The target was the glycine cleavage system transcriptional repressor from Oceanospirillaceae, possibly a single domain of it.

Target sequence: MNTVVISFIADDKPGLVNLISTTVSQHDGNWLESSLSHLAGKFAGVVVVQISAEKAEALIGSLKALSDKGIRLNAEIASSGATEVEYRAATLDLIGHDKPGIVRDISNTLAQMGVNLAKLTTEITPGSMSSELLFKAQGQLQIPTTTDIHDLQDAIERLASDLMVDIEIE

Starting nanobody, numbered sequentially along its chain: EVQLVESGGGLVQAGGSLRLSCAASGSISNFYYSRWYRQAPGKQRELVASINKRGRTIYVDSVKGRFTISRDNAENTLYLQMNSLKPEDTAVYYCWDLESFSSADEYWGQGTQVTVSS

Predicted structure:
Amino acid sequence: MNTVVISFIADDKPGLVNLISTTVSQHDGNWLESSLSHLAGKFAGVVVVQISAEKAEALIGSLKALSDKGIRLNAEIASSGATEVEYRAATLDLIGHDKPGIVRDISNTLAQMGVNLAKLTTEITPGSMSSELLFKAQGQLQIPTTTDIHDLQDAIERLASDLMVDIEIE
Amino acid sequence: EVQLVESGGGLVQAGGSLRLSCAASGSISNFYYSRWYRQAPGKQRELVASINKRGRTIYVDSVKGRFTISRDNAENTLYLQMNSLKPEDTAVYYCWDLESFSSADEYWGQGTQVTVSS
Repeated sequence: MNTVVISFIADDKPGLVNLISTTVSQHDGNWLESSLSHLAGKFAGVVVVQISAEKAEALIGSLKALSDKGIRLNAEIASSGATEVEYRAATLDLIGHDKPGIVRDISNTLAQMGVNLAKLTTEITPGSMSSELLFKAQGQLQIPTTTDIHDLQDAIERLASDLMVDIEIE
Repeated sequence: EVQLVESGGGLVQAGGSLRLSCAASGSISNFYYSRWYRQAPGKQRELVASINKRGRTIYVDSVKGRFTISRDNAENTLYLQMNSLKPEDTAVYYCWDLESFSSADEYWGQGTQVTVSS
């Protein structure tokens, strides 16, 4: 059995998931986890499919052919084994008024400390009593066991103060 | 229905102190992501201090060392201790809370006037 990782983007319209899921099913693939979103008039995401090794290349070919229907899609066979890296799981929550560079500064700090940002969700909403936008972010972190958690907390405290946002790691 | 009500404002001489309180009414159980804002006449509302879920605090430079934000979840109350007050601190002070990370709804108080005389 092979794992196929699919990424795609298309103009948002009805039936996009049906086109992709039907193609997967026609090759006897199994749709596992996915993360899909409507954003800025596009529909885009990532899908993980389990499929037999002998059918994987045919599936990938059929998926890439969906470009004729306006779906820009990439598909790759992934390794069958998960990487076993010792790390601690944590969540990052961030809330504050929007300003340029929040995601860049957070991701740079995490990368410098070897912390993997395995999932990130961000959103912007208008503030109810101000002209400023409210920025919210939630991330899933993988913190290497060799990383000093005290050093990470200190770095996050400095970042929060510099950005004037509230950041928590749990 | 959640309402935030500020109290503790008033007139004070420069150098004096005031303690503002913000009480939550209704079904709100905790102050999680909380801030104090202020608005001077003719100016935009500005951040004064914030306190996050873990109790970490952030202050604007103009109030650092003079103001302290805190909360007491047992009393369901947010505080702003203001020391060494200056005429420039004269404003209407508002408390703000975002009850949980997943909530899109902000809660604002009605404001309490602080006037610092020279």

Every structure and every effect on binding described here came from computation, not experiment.

## Positions 51 and 56

We begin with Ile51 to Arg and Arg56 to Glu in the nanobody's CDR2, a pair predicted to be tolerated, ranking about level with the start. Arg56 had formed a salt bridge and a hydrogen bond with target Glu157, whereas Glu56 only grazed target Ile167. Arg51 gained little, but binder Tyr33 found a hydrogen bond to target Glu168, perhaps offsetting the loss. The starting design remained the baseline.

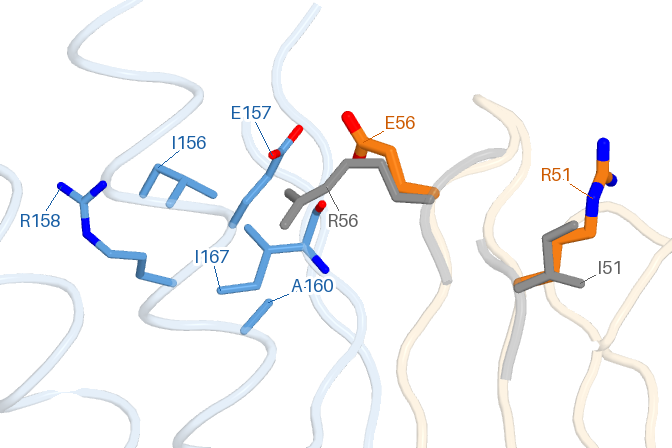
Arg56 to Glu and Ile51 to Arg near target Glu157 and Ile167, with old side chains gray, new ones orange and target residues blue. Throughout, dashed lines are the polar contacts of just the one model drawn; a bond that most other predictions lack is treated as absent in the text.

## Positions 101 and 103

Phe101 to Ile with Ser103 to Tyr, in CDR3, ranked worse and was dropped. Phe101 had lain across the target's strands at Asp93, Leu94, Ile95, Lys136 and Gln138, and both original residues had made backbone hydrogen bonds to that lysine. The mutant could not be placed reliably, so disruption of this patch was only a guess.

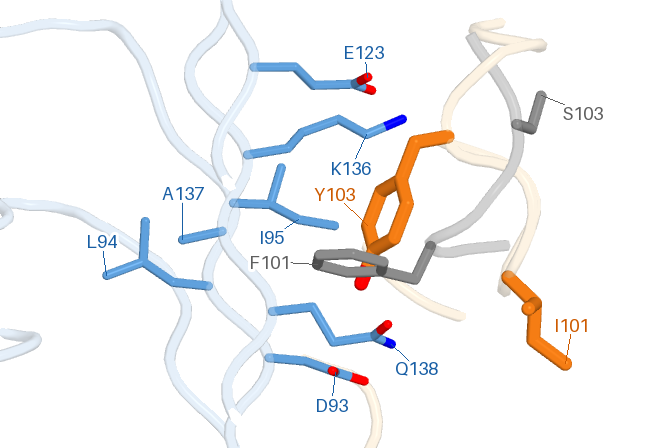
Phe101 to Ile and Ser103 to Tyr, overlaid on the earlier pose near target Ile95, Lys136 and Gln138.

## Positions 33, 52, 53 and 101

The next mutant combined Tyr33 to Asn, Asn52 to Asp, Lys53 to Arg and Phe101 to Ile, and was far less likely to bind, by the model. Its placement was uncertain, and it was discarded. It had removed aromatic rings that covered target Ile95, and put an acid where Asn52 had touched target Asp166 and Glu168. Either could have hurt, while Arg53 at least preserved the charge that had paired with target Glu170.

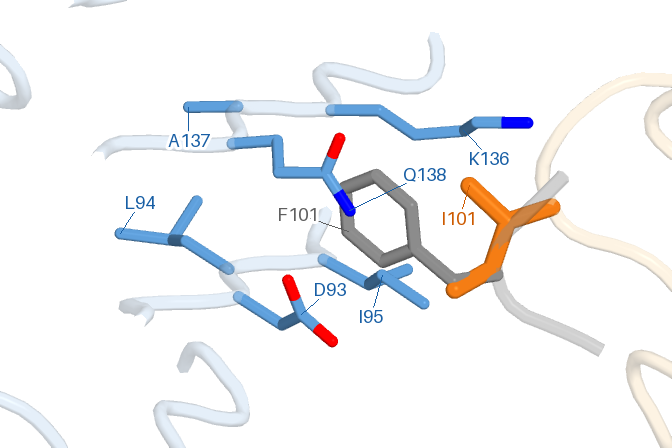
Phe101 to Ile, overlaid on the earlier pose near target Asp93, Ile95 and Lys136.

## Position 50

Ser50 to Asp, alone in CDR2, was predicted to be damaging. The serine had hydrogen-bonded to target Asp166. No dependable pose emerged, but replacing a hydroxyl with a carboxylate beside another carboxylate plausibly turned attraction into repulsion. Serine stayed.

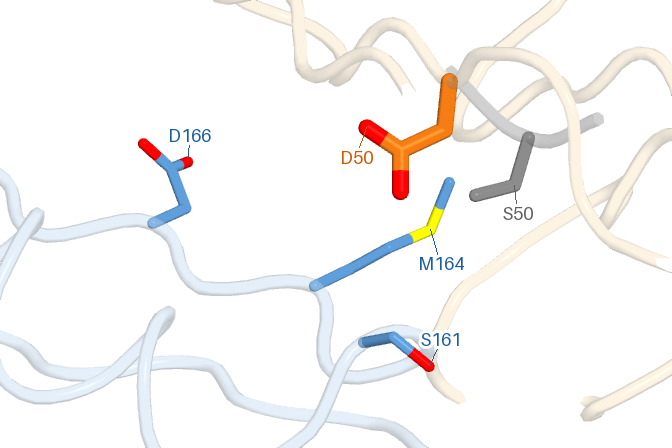
Ser50 to Asp near target Met164 and Asp166.

## Position 54

With Arg54 to Ser, also in CDR2, predicted affinity increased. The arginine had merely rested against target Glu168, without a salt bridge. Serine hydrogen-bonded to it through both backbone and side chain, although binder Phe101 slipped off target Ile95. A short polar residue apparently suited this spot better than a long charged one, and this mutant became the baseline.

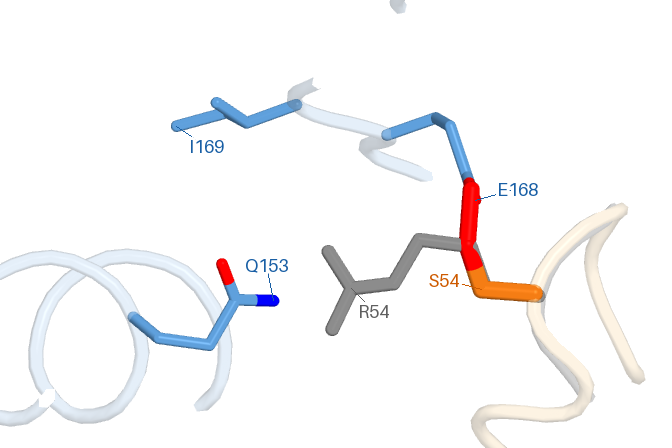
Arg54 to Ser near target Glu168 and Ile169.

## Positions 58 and 101

Ile58 to Asn in CDR2, with Phe101 to Pro in CDR3, was predicted to bind more weakly. Position 58 traded packing against target Ala160, Met164 and Val165 for a hydrogen bond to the Val165 backbone. Proline kept only target Asp93 from the broad footprint of Phe101. The lost packing probably outweighed the gain, and the baseline stood.

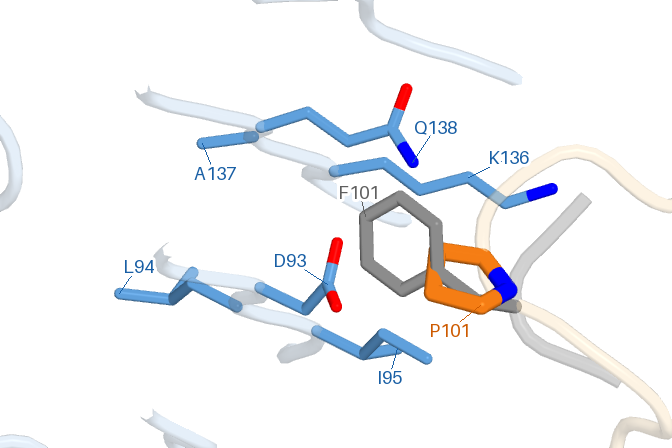
Phe101 to Pro near target Asp93, Lys136 and Gln138.

## Positions 33, 51 and 52

Tyr33 to Asp, Ile51 to Ser and Asn52 to Asp together ranked far worse and were rejected. The model could not settle on a binding arrangement. Ile51 had hardly touched the target, but Tyr33 had covered target Ile95, and Asn52 had hydrogen-bonded to target Ile167 and Glu168. Adding acids so near an acidic strand was a likely cause, though no substitution could be singled out.

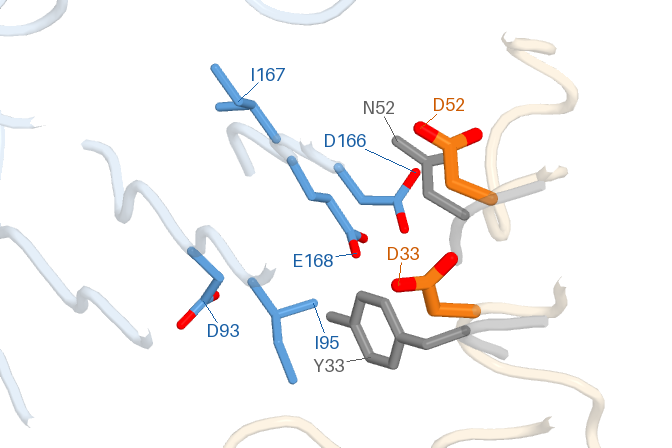
Asn52 to Asp and Tyr33 to Asp near target Ile95, Asp166 and Glu168.

## Positions 35 and 106

Predicted affinity decreased with Arg35 to Ser in CDR1 and Glu106 to Gly in CDR3. Arg35 had formed a salt bridge with target Asp166, and Glu106 had held the target loop at Gly127 and Ser128. Neither replacement made a lasting contact. The nanobody shifted and its Tyr37 left target His97, suggesting that one or both original residues had helped fix the orientation. Both were retained.

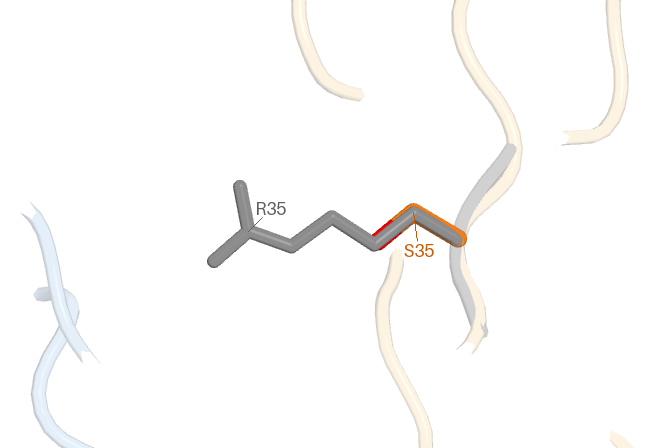
Arg35 to Ser, with the old binder overlaid on the new pose and no target residue close enough to draw.

## Positions 32 and 102

Tyr32 to Lys in CDR1, with Ser102 to Phe in CDR3, ranked worse and was set aside. Neither residue at position 32 engaged the target steadily. Ser102 had brushed target Lys136, and Phe102 packed against target Gln138. These contacts did not explain the decline.

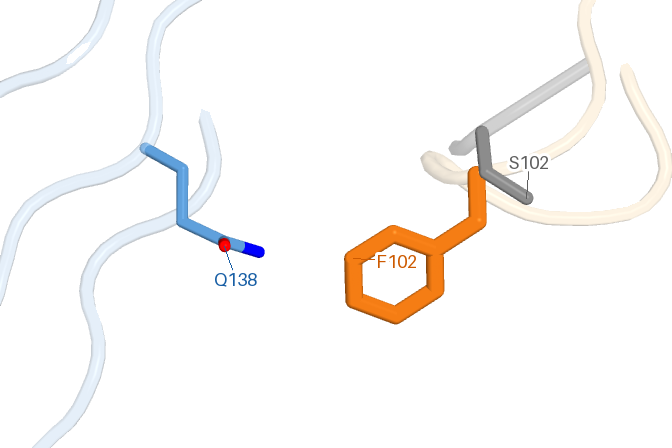
Ser102 to Phe beside target Gln138.

## Positions 52, 58 and 101

Asn52 to Val, Ile58 to Asn and Phe101 to Pro gave a mutant less likely to bind, by the model. Valine still touched target Asp166 but could not reproduce the asparagine's hydrogen bonds. Asn58 only skimmed the surface that isoleucine had covered, and Pro101 again reached just target Asp93. Contact had thinned at every changed site, and the baseline held.

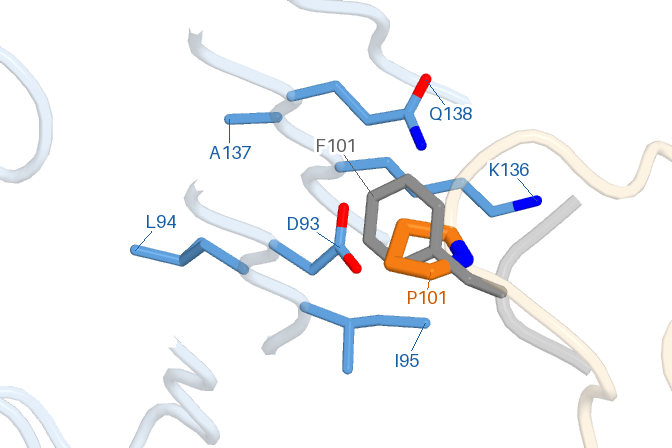
Phe101 to Pro near target Asp93, Leu94 and Lys136.

## Positions 32, 52 and 106

Tyr32 to Lys, Asn52 to Val and Glu106 to Asp were together predicted to be advantageous. This time Lys32 formed a salt bridge with target Glu170, while binder Lys53 lost its own. Val52 packed against target Asp166 and Glu168, and binder Arg56 gained a salt bridge to the latter. The shorter Asp106 added hydrogen bonds to target Ser128, perhaps fitting that loop more closely. Credit could not be divided, and all three entered the baseline.

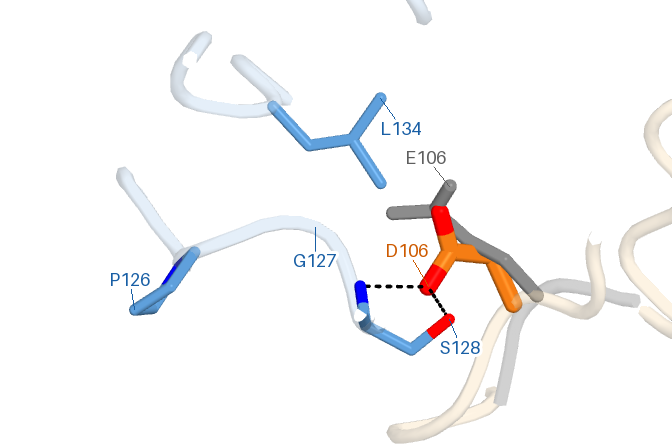
Glu106 to Asp near target Gly127 and Ser128.

## Positions 29, 58, 101 and 102

A mutant carrying Ser29 to Ala, Ile58 to Asn, Phe101 to Pro and Ser102 to Phe was predicted to bind more tightly, and became the baseline. Position 29, in CDR1, stayed clear of the target. Asn58 touched target Met164 and hydrogen-bonded to the Val165 backbone and Asp166, while binder Lys32 gained a salt bridge to target Asp93.

Pro101 covered less than phenylalanine had, but Phe102 now spread over target Thr121 to Glu123 and Lys136 to Gln138. Recall that Pro101 and Phe102 had appeared separately in mutants that ranked worse. Perhaps proline shaped the loop so that the neighboring ring could take over, though their joint effect was never isolated.

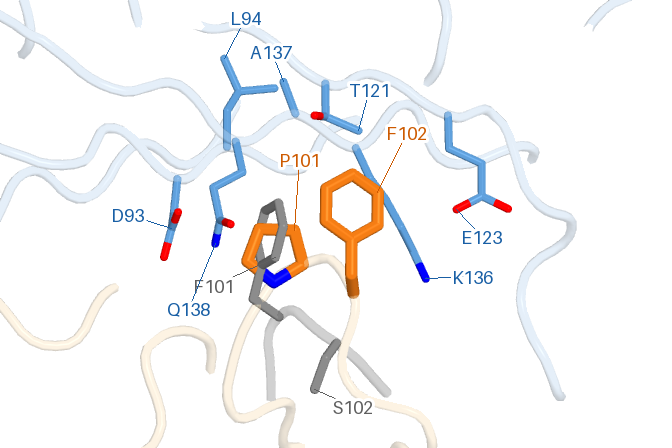
Phe101 to Pro and Ser102 to Phe near target Asp93, Thr121, Glu123, Lys136 and Gln138.

## Positions 54, 96 and 100

Ser54 to Asp, with Trp96 to Phe and Ser100 to Gly in CDR3, was predicted to be damaging and was not kept. Asp54 lost the serine's hydrogen bonds to target Glu168, as one might expect between like charges. Phe96 scarcely reached target Ile95, where tryptophan had packed, while Gly100 gave up only a faint touch on target Asp93. Binder Arg35 and Tyr37 also let go of target Glu132.

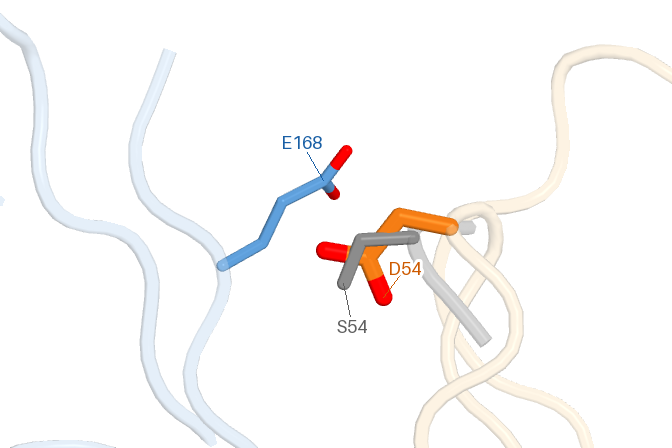
Ser54 to Asp beside target Glu168.

## Positions 54, 96 and 101

With Ser54 to Asn, Trp96 to Met and Pro101 to Ile, predicted affinity decreased sharply, leaving the baseline unchanged. Even neutral asparagine failed to keep the hydrogen bonds to target Glu168, suggesting that size mattered too. Met96 lost target Ile95. Ile101 added packing on target Ala137 and Gln138, but binder Lys32 and Tyr33 lost contacts with target Asp93.

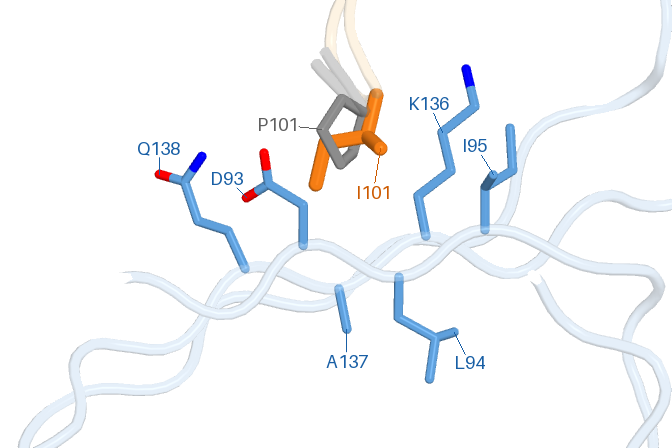
Pro101 to Ile near target Asp93, Ile95, Ala137 and Gln138.

## Positions 33 and 100

Tyr33 to Phe with Ser100 to Gly ranked better and was carried forward. Without the hydroxyl, position 33 lost its hydrogen bonds to the target backbone, yet the ring still packed against target Asp93, Ile95 and Asp166, and now also Leu94. Gly100 made no steady contact, though it may have let CDR3 bend more easily. Neither substitution was tested alone.

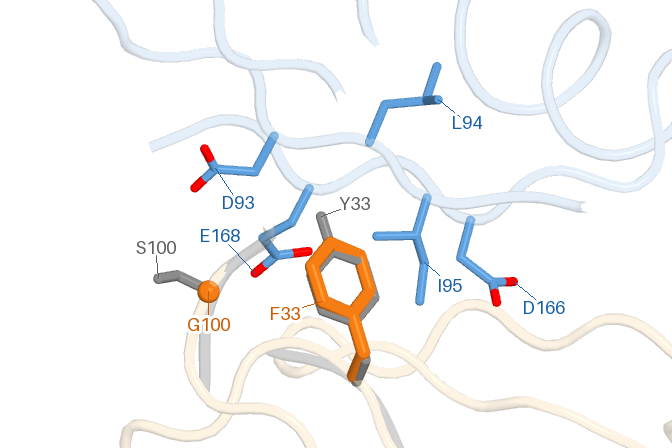
Tyr33 to Phe and Ser100 to Gly near target Asp93, Leu94, Ile95 and Asp166.

## What the predictions favored

That last mutant was the best overall, ranking far better than the start, with a confidently modelled interface.

Final nanobody: EVQLVESGGGLVQAGGSLRLSCAASGSIANFKFSRWYRQAPGKQRELVASIVKSGRTNYVDSVKGRFTISRDNAENTLYLQMNSLKPEDTAVYYCWDLEGPFSADDYWGQGTQVTVSS

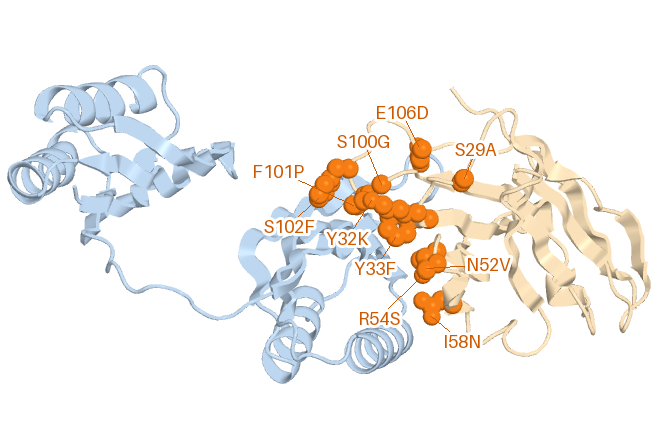
The final complex, with the target pale blue, the binder pale orange and side chains that differ from the start as orange spheres.

So what did this target want? The predictions favored aromatic cover for its strands: binder Phe33 and Trp96 over target Ile95, and binder Phe102, next to Pro101, across the patch around target Lys136.

Its acidic residues suited positive charges and hydrogen-bond donors. Binder Lys32 paired with target Asp93, Arg35 with target Glu132 and Asp166, Lys53 with target Glu170, and Arg56 with target Glu168. Binder Ser50 and Asn58 hydrogen-bonded to target Asp166, with Val52 packed alongside, and small Ser54 fitted target Glu168. At the target's Ser128 loop, the predictions favored a short acid at binder position 106, supported by framework Trp108.

They argued against acids at binder positions 33, 50, 52 and 54, against losing the ring at 33 or the charge at 35, against shrinking Trp96, and against removing Phe101 without a neighboring ring to take over. Most of those lessons came from combined substitutions, and only the preferences for serine at 50 and 54 rested on single changes.